# Substitutions at an antibody interface with a YtkA-like domain

The target was a YtkA-like domain-containing protein from Actinomycetota, and the sequence used may represent a single domain of it. The modelled binding site covered several β-strands and their neighbouring loops.

Target sequence: MDATLLLSDFAEAVNGKLYVMGGGWNVLFAGGQPVNTSLAILVVVPWDQTNQKHALTIELLTDDGEPVDVGGQQVAVSGDFEVGRPPGVKPGTSMNTPFVWNFNGLVLEPGGYEWKLAIDGEPVTSRAFQVLAAPGAANA

The binder was an antibody Fv, made of a heavy and a light variable domain.

Starting sequences: VH: EVQLVESGGGLVQPGGSLRLSCAASGFTISDYEMHWVRQAPGKGLEWVAYISSSGGSTDYADSVKGRFTISADTSKNTAYLQMNSLRAEDTAVYYCSRKPPFQIIGEPEDYWGQGTLVTVSS VL: DIQMTQSPSSLSASVGDRVTITCRASQALGILFAWYQQKPGKAPKLLIYAVRRLQSGVPSRFSGSGSGTDFTLTISSLQPEDFATYYCQSKLRYYTFGQGTKVEIK

In silico complex, binder last:
Amino acid sequence: MDATLLLSDFAEAVNGKLYVMGGGWNVLFAGGQPVNTSLAILVVVPWDQTNQKHALTIELLTDDGEPVDVGGQQVAVSGDFEVGRPPGVKPGTSMNTPFVWNFNGLVLEPGGYEWKLAIDGEPVTSRAFQVLAAPGAANA
Amino acid sequence: EVQLVESGGGLVQPGGSLRLSCAASGFTISDYEMHWVRQAPGKGLEWVAYISSSGGSTDYADSVKGRFTISADTSKNTAYLQMNSLRAEDTAVYYCSRKPPFQIIGEPEDYWGQGTLVTVSS
Amino acid sequence: DIQMTQSPSSLSASVGDRVTITCRASQALGILFAWYQQKPGKAPKLLIYAVRRLQSGVPSRFSGSGSGTDFTLTISSLQPEDFATYYCQSKLRYYTFGQGTKVEIK
């Protein structure tokens, strides 16, 4: 099962479509300050895995592979999903399902990070990024 | 306030049937996956069944497959477990629980009802 | 189905002892794994989620670890109130519980 993960300033899934604003960054100049980020995700479900329950997990990790905590809680998503077979779709067609998660008010120290996406307990994709000091904060 | 109240347990003969109810309040069951878990006297926990939030997907433990049916009635905000062809090993306290489809940042929910006792005995 | 095998099935220990309970899954679970505590006559309570995360109100003497198929619950210094049965649970598909580990305090 394949998935695409994109970092963005804002995203929304409406009627099975992704709307992504400010997508594609991998460097964040806001170390030590609250930031809002969005994950835009497209999961590609093979036909033979449709009409089945699947588990999705997303974790924020440091570049050392340690879970990131904010306010004493892990920055993560856990849940289940299922994609159906709409009438008229040719058998054997992979079915796409979009997901969006918004993380508001994250405070991350400068360093390397990675969003890791797994489906049914198996890693599928990841997206690394760096957090740098906010402009001007080091000069104060 | 979230509450789950199980009912419909009782004494039944082997081969008999019962329908358990899980009445929900403080939330809409169609927003959640609903589960049944049972525990035989002096034994461990056993997951029994779930129904998806949409009601379109169900699954069962092998020990009950073909005999038990989980369902939901959103107009009554209630989940059900129809138990047929009951056996002595089905004797247990039956709990219902809910599970959100997705959870962003934070602890998972851990809501359990008080359970309802089913005794299968001649 | 996913099989969950706990070890040991029971143990007896003194207050202050370090206690370790293991659970093996028949397939990799990622973070889709939890530990429950159940005291006699009570409903189970979630103890640890996502392999290592403590539920609110759970004392820091409890810890979880593991990856892949092998998971461990540790009580660093056993207390009288820790007399209970402990269950592992897969959160992948069938939510299978382990058979339980009964902890008795001498």

Nothing here was measured; every structure and outcome was a computed prediction. A script chose the substitutions and applied each step to the best design so far. Antibody residues carry the prefix H: or L: for the heavy or light chain, and target residues have none. Numbering runs sequentially along each chain and follows no antibody scheme.

In the starting model, CDR-H3 lay along a target strand, making backbone hydrogen bonds to A76, S78 and D80. Both chains met K53, and the light chain also reached T57, E59 and D69.

## Step 1: L:Y95R

With L:Y95R, predicted binding was essentially unaffected. The CDR-L3 tyrosine had hydrogen-bonded to K53 and D80, whereas arginine formed a salt bridge with D80. One polar arrangement apparently replaced another of similar value, and the tyrosine stayed.

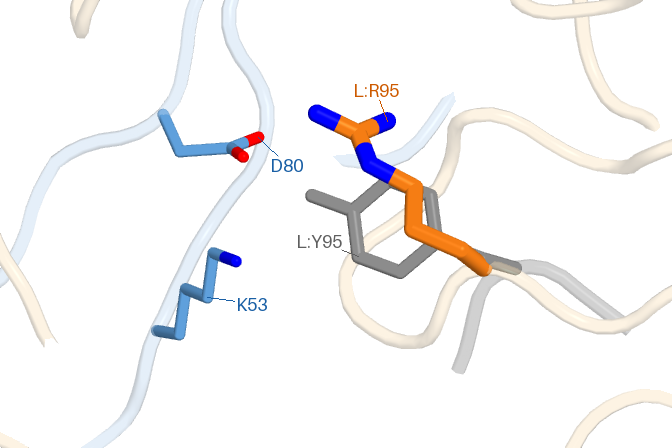
L:Y95R beside K53 and D80, with the old side chain in gray, the new one in orange and target residues in blue. Dashes in these pictures mark polar contacts in a single prediction; the text counts only contacts that most of the models share.

## Step 2: L:L32F

Relative to the best design so far, L:L32F greatly weakened the modelled association. The CDR-L1 leucine had rested against T57, and with phenylalanine the antibody could no longer be placed reliably on the target. The ring may have been too bulky to fit against the strand. Leucine was retained.

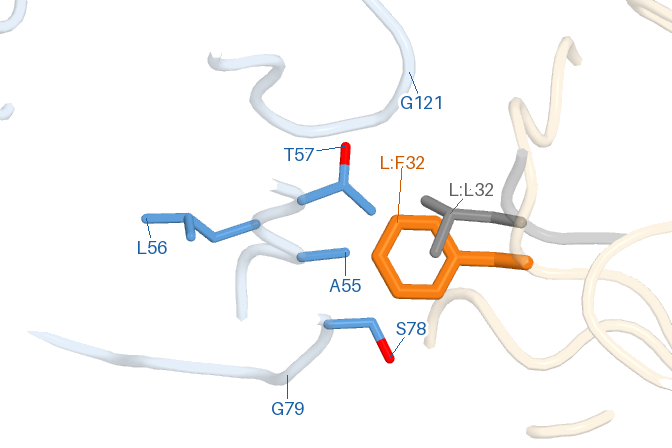
L:L32F among target residues including A55, T57, S78 and G79.

## Step 3: H:Y50E and L:Y95W

What H:Y50E and L:Y95W produced together was little change in predicted binding. In CDR-H2, glutamate replaced the tyrosine's packing against K53 with a salt bridge. In CDR-L3, tryptophan lost the hydrogen bonds to K53 and D80 and found no lasting partner, while L:R93 gained contact with target H54. Gains and losses may have cancelled, and neither substitution was kept.

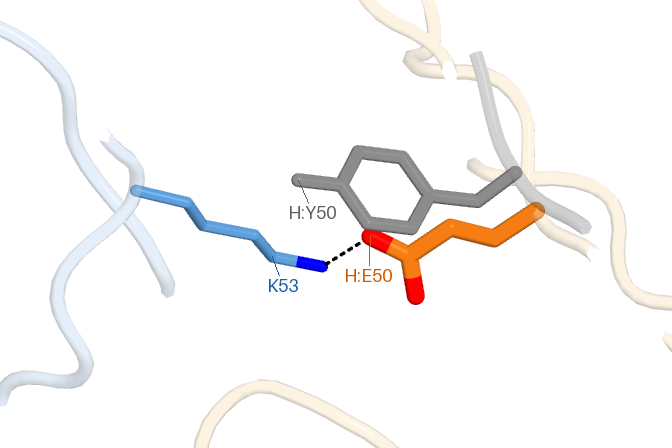
H:Y50E next to target K53.

## Step 4: H:E33K

H:E33K made the antibody a far worse binder in the prediction. This CDR-H1 glutamate had formed a salt bridge with K53, although it also sat near the negative D80. Lysine might have seemed a good partner for D80, but it gave no dependable binding arrangement. The attraction to K53 probably mattered more, and glutamate stayed.

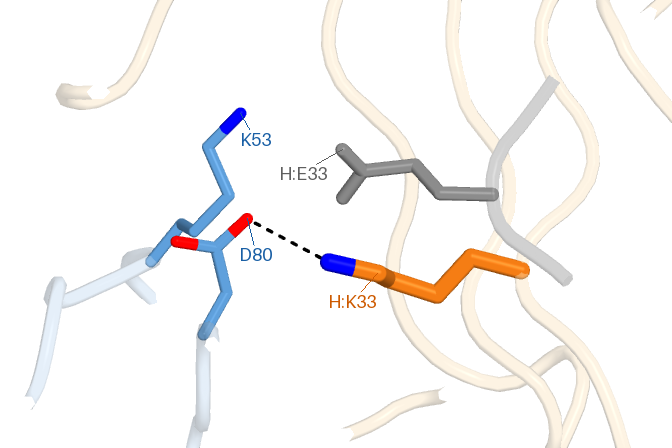
H:E33K with target residues K53 and D80.

## Step 5: H:K99R

The prediction for H:K99R was that binding would be much improved. Like the lysine before it, this CDR-H3 arginine formed a salt bridge with D80, though it also came near the positive K53. Elsewhere, L:R93 gained packing against target H54.

Arginine's flat guanidinium group can pair especially well with a carboxylate, which may have helped, but the contacts alone did not explain so large a gain. H:K99R was carried forward.

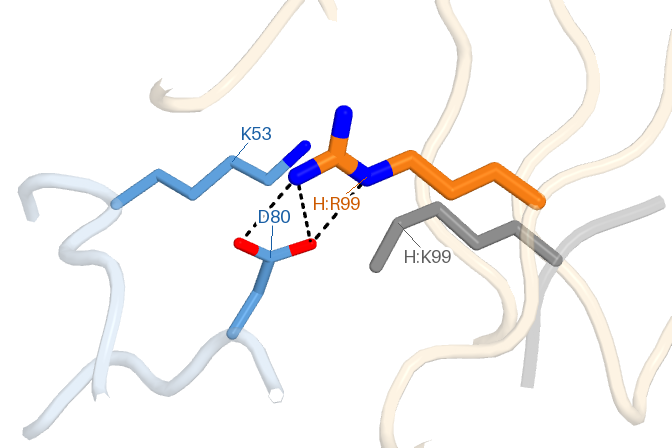
H:K99R alongside target K53 and D80.

## Step 6: H:E33R

Predicted affinity with H:E33R fell far below that of the best design so far. The glutamate that had paired with K53 was gone, and no trustworthy model of the complex emerged. Lysine and arginine had now fared alike here, suggesting that this position did not tolerate a positive charge facing K53. The substitution was dropped.

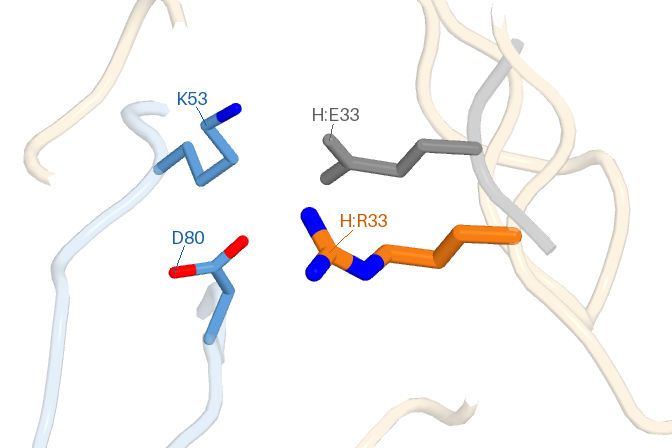
H:E33R near target K53 and D80.

## Step 7: L:K91D

With L:K91D, computed binding suffered badly. Neither lysine nor aspartate at this CDR-L3 position held a persistent contact with the target, and the only other change was added packing of H:F102 against D80. The contacts did not explain the loss, though the charge reversal might have disturbed the antibody's own loops. Lysine remained.

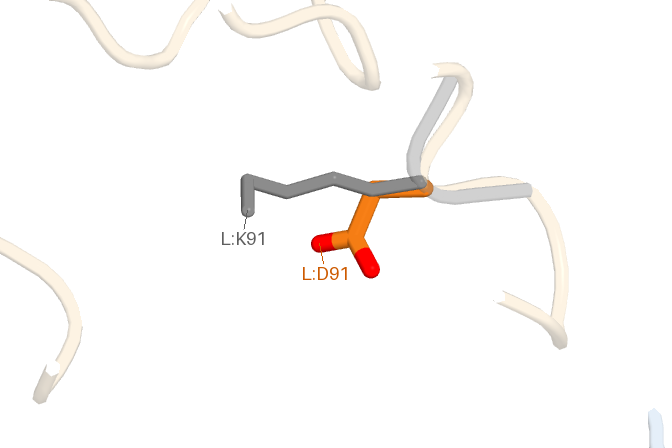
L:K91D, with no target residue close enough to be drawn.

## Step 8: L:L29F

Compared with the best design so far, L:L29F sharply weakened the predicted association. Both side chains at this CDR-L1 position merely grazed G121. However, L:I31 lost its packing against T57, and L:R53 exchanged a hydrogen bond to Q74 for one to the backbone of G72. The larger ring may have shifted the light-chain loops, and it was not kept.

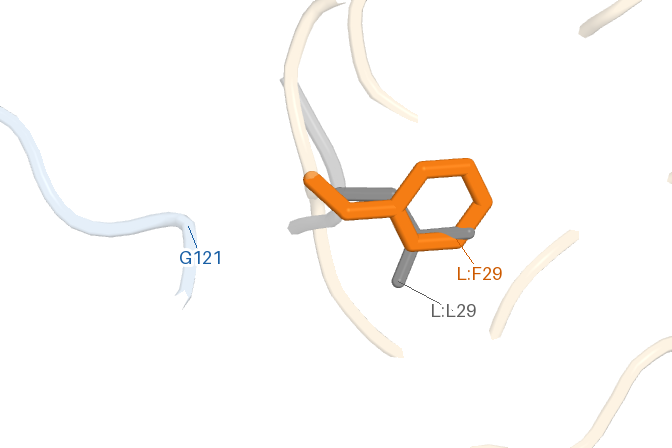
L:L29F near target G121.

## Step 9: L:R53N

What L:R53N produced was roughly unaltered binding in the model. The CDR-L2 arginine had formed a salt bridge with D69 and had both packed against and hydrogen-bonded to Q74. Asparagine kept only the hydrogen bond.

Elsewhere, L:R93 lost its packing against K53 and target H54 and its salt bridge with D120. New packing, of H:F102 against L56 and D80 and of L:L32 against A55, may have compensated. The best design so far stayed as it was.

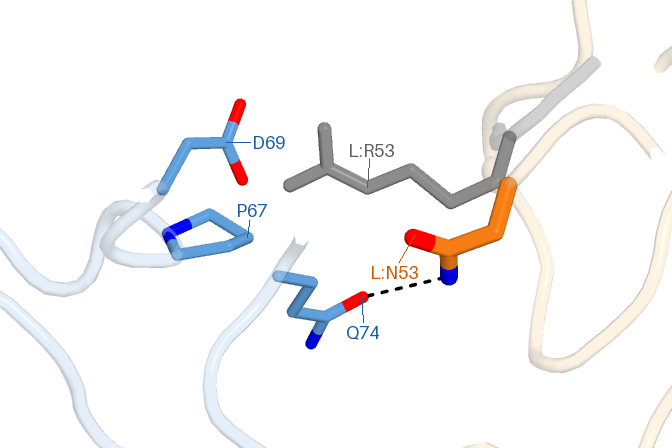
L:R53N with target residues P67, D69 and Q74.

## Step 10: H:R99A and H:I105Y

Together, H:R99A and H:I105Y made the antibody's predicted binding far worse. Both lay in CDR-H3. Alanine gave up the salt bridge with D80 and made no stable contact in its place. Tyrosine preserved the backbone hydrogen bond to A76, but packed against Q74, V75 and F103 where isoleucine had met A76 and V77. H:I104 and H:F102 gained some packing, and L:R53 lost its hydrogen bond to Q74.

Given step 5, removing the arginine was a plausible cause, but neither substitution was tested alone. Both were discarded.

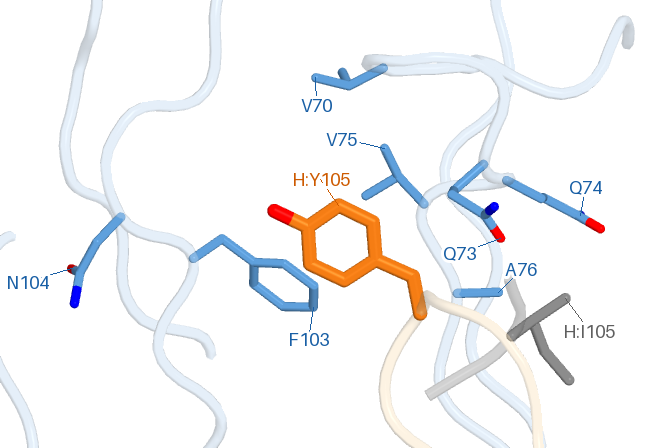
H:I105Y among target residues including Q74, V75, A76 and F103.

## Step 11: L:G30R and L:R53N

With L:G30R and L:R53N made together, binding was expected to be greatly improved. The CDR-L1 glycine had only brushed G121. Arginine lay against T57, A118 and G121 and formed a salt bridge with E59, despite the nearby positive charge of K116. L:N53 again kept the hydrogen bond to Q74, and this time L:R52 took over the salt bridge with D69. L:I31 and H:F102 gained some packing, while H:I105 lost contact with V77.

Because L:R53N alone had changed little in the same background, the gain probably came from L:G30R, whose long side chain reached surface that glycine could not. Cooperation between the two remained possible, and both were carried forward.

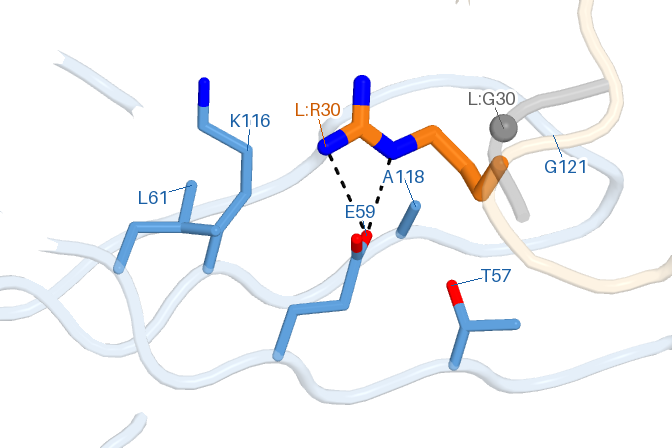
L:G30R with target residues including T57, E59, K116, A118 and G121.

## Step 12: H:Q103N

Predicted affinity with H:Q103N hardly departed from that of the best design so far. Glutamine and asparagine made the same backbone-to-backbone hydrogen bond from CDR-H3 to S78. Such a bond does not involve the side chain, which probably explained why shortening it mattered little. Glutamine stayed.

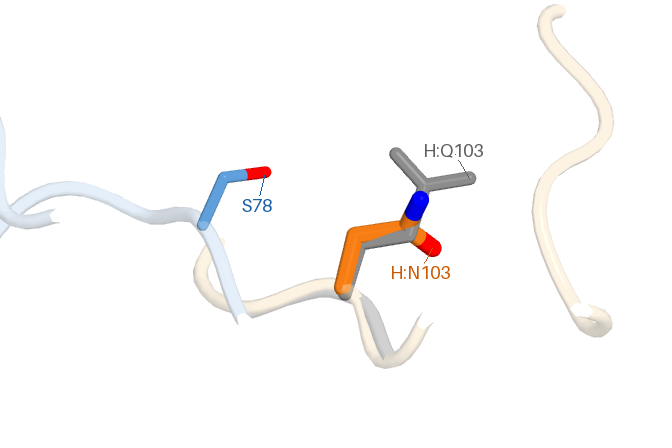
H:Q103N beside target S78.

## Step 13: H:F102L

With H:F102L, predicted binding improved. The CDR-H3 phenylalanine had nestled against target L56, G79, D80, F99 and W101, and leucine kept all of these while adding S78. New packing also appeared between H:E33 and K53, H:I104 and F103, and H:I105 and V77, although H:P101 lost its backbone hydrogen bond to D80.

A smaller side chain that was still hydrophobic may have let the loop settle more closely onto this largely nonpolar patch. H:F102L was carried forward.

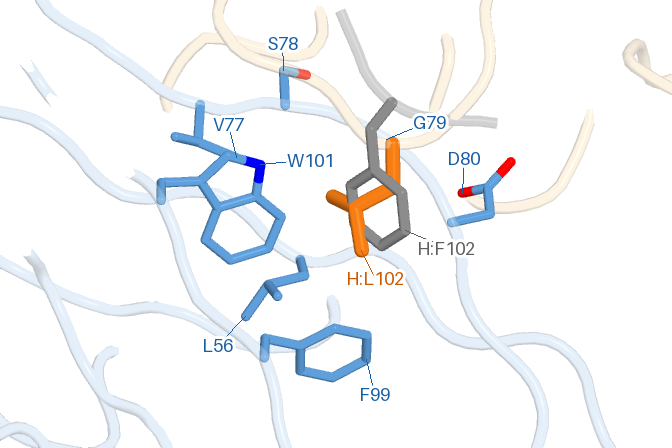
H:F102L among target residues including L56, S78, D80, F99 and W101.

## Step 14: H:I104D

Relative to the best design so far, H:I104D weakened the computed association. This CDR-H3 isoleucine had packed against the aromatic W101 and F103, whereas aspartate only skimmed them, along with A76 and V77. A short, charged side chain is costly to remove from water and probably gained little from this greasy surface. Isoleucine was retained.

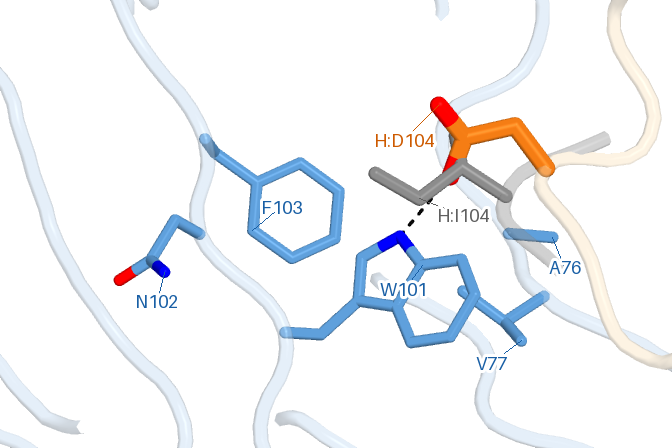
H:I104D with target residues A76, V77, W101, N102 and F103.

## Step 15: H:P101H and L:R30H

What H:P101H and L:R30H produced was much weaker predicted binding. In CDR-H3, proline had lightly contacted S78 and G79, and histidine hydrogen-bonded to the backbone of D80. In CDR-L1, histidine preserved the packing against T57, A118 and G121 and added a hydrogen bond to the G121 backbone, but lost the salt bridge with E59. H:L102 also stopped packing against D80, as did H:I105 against S78.

Losing the charge pair, losing proline's rigidity, or both could have been responsible. Neither substitution was kept.

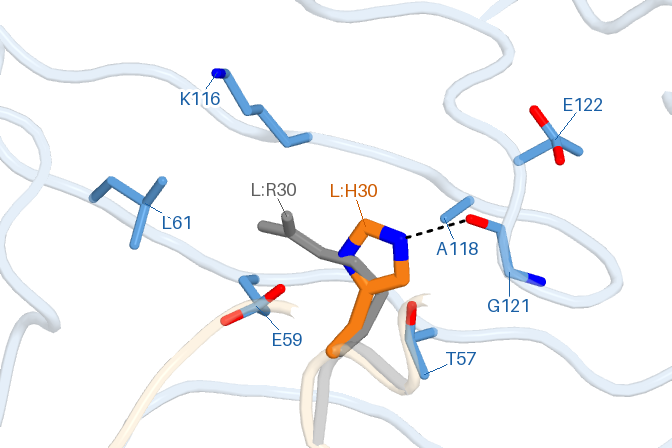
L:R30H with target residues including T57, E59, A118 and G121.

## The resulting design

The best design overall carried H:K99R, H:F102L, L:G30R and L:R53N. It was predicted to bind far better than the starting antibody, and its interface was modelled with confidence.

Final sequences: VH: EVQLVESGGGLVQPGGSLRLSCAASGFTISDYEMHWVRQAPGKGLEWVAYISSSGGSTDYADSVKGRFTISADTSKNTAYLQMNSLRAEDTAVYYCSRRPPLQIIGEPEDYWGQGTLVTVSS VL: DIQMTQSPSSLSASVGDRVTITCRASQALRILFAWYQQKPGKAPKLLIYAVRNLQSGVPSRFSGSGSGTDFTLTISSLQPEDFATYYCQSKLRYYTFGQGTKVEIK

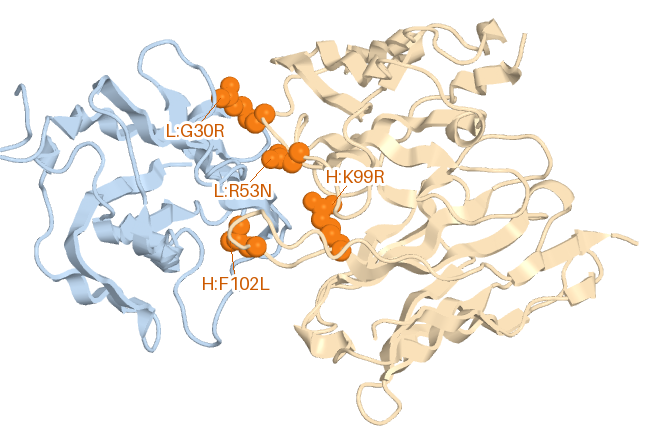
The whole final complex, with the target in pale blue, the antibody in pale orange and the side chains that differ from the start as orange spheres.

## What this target wants from a binder

The predictions favored a CDR-H3 that paired its backbone with the target strand at A76 and S78 and laid hydrophobic side chains against target L56, F99, W101 and F103. Leucine did better than phenylalanine at H:102, and isoleucine did better than aspartate at H:104. H:103, which bonded through its backbone, accepted either glutamine or asparagine.

Around that core, they favored matched charges: glutamate at H:33 for K53, arginine at H:99 for D80 and, most likely, arginine at L:30 for E59. There was more latitude at L:53 and L:95, and apparently at H:50, though that was changed only as part of a pair.

They disfavored a positive charge at H:33, a negative one at H:104 or L:91, and phenylalanine in place of leucine at L:29 or L:32. L:29 and L:91 made little or no contact with the target, so even positions outside the direct interface called for care.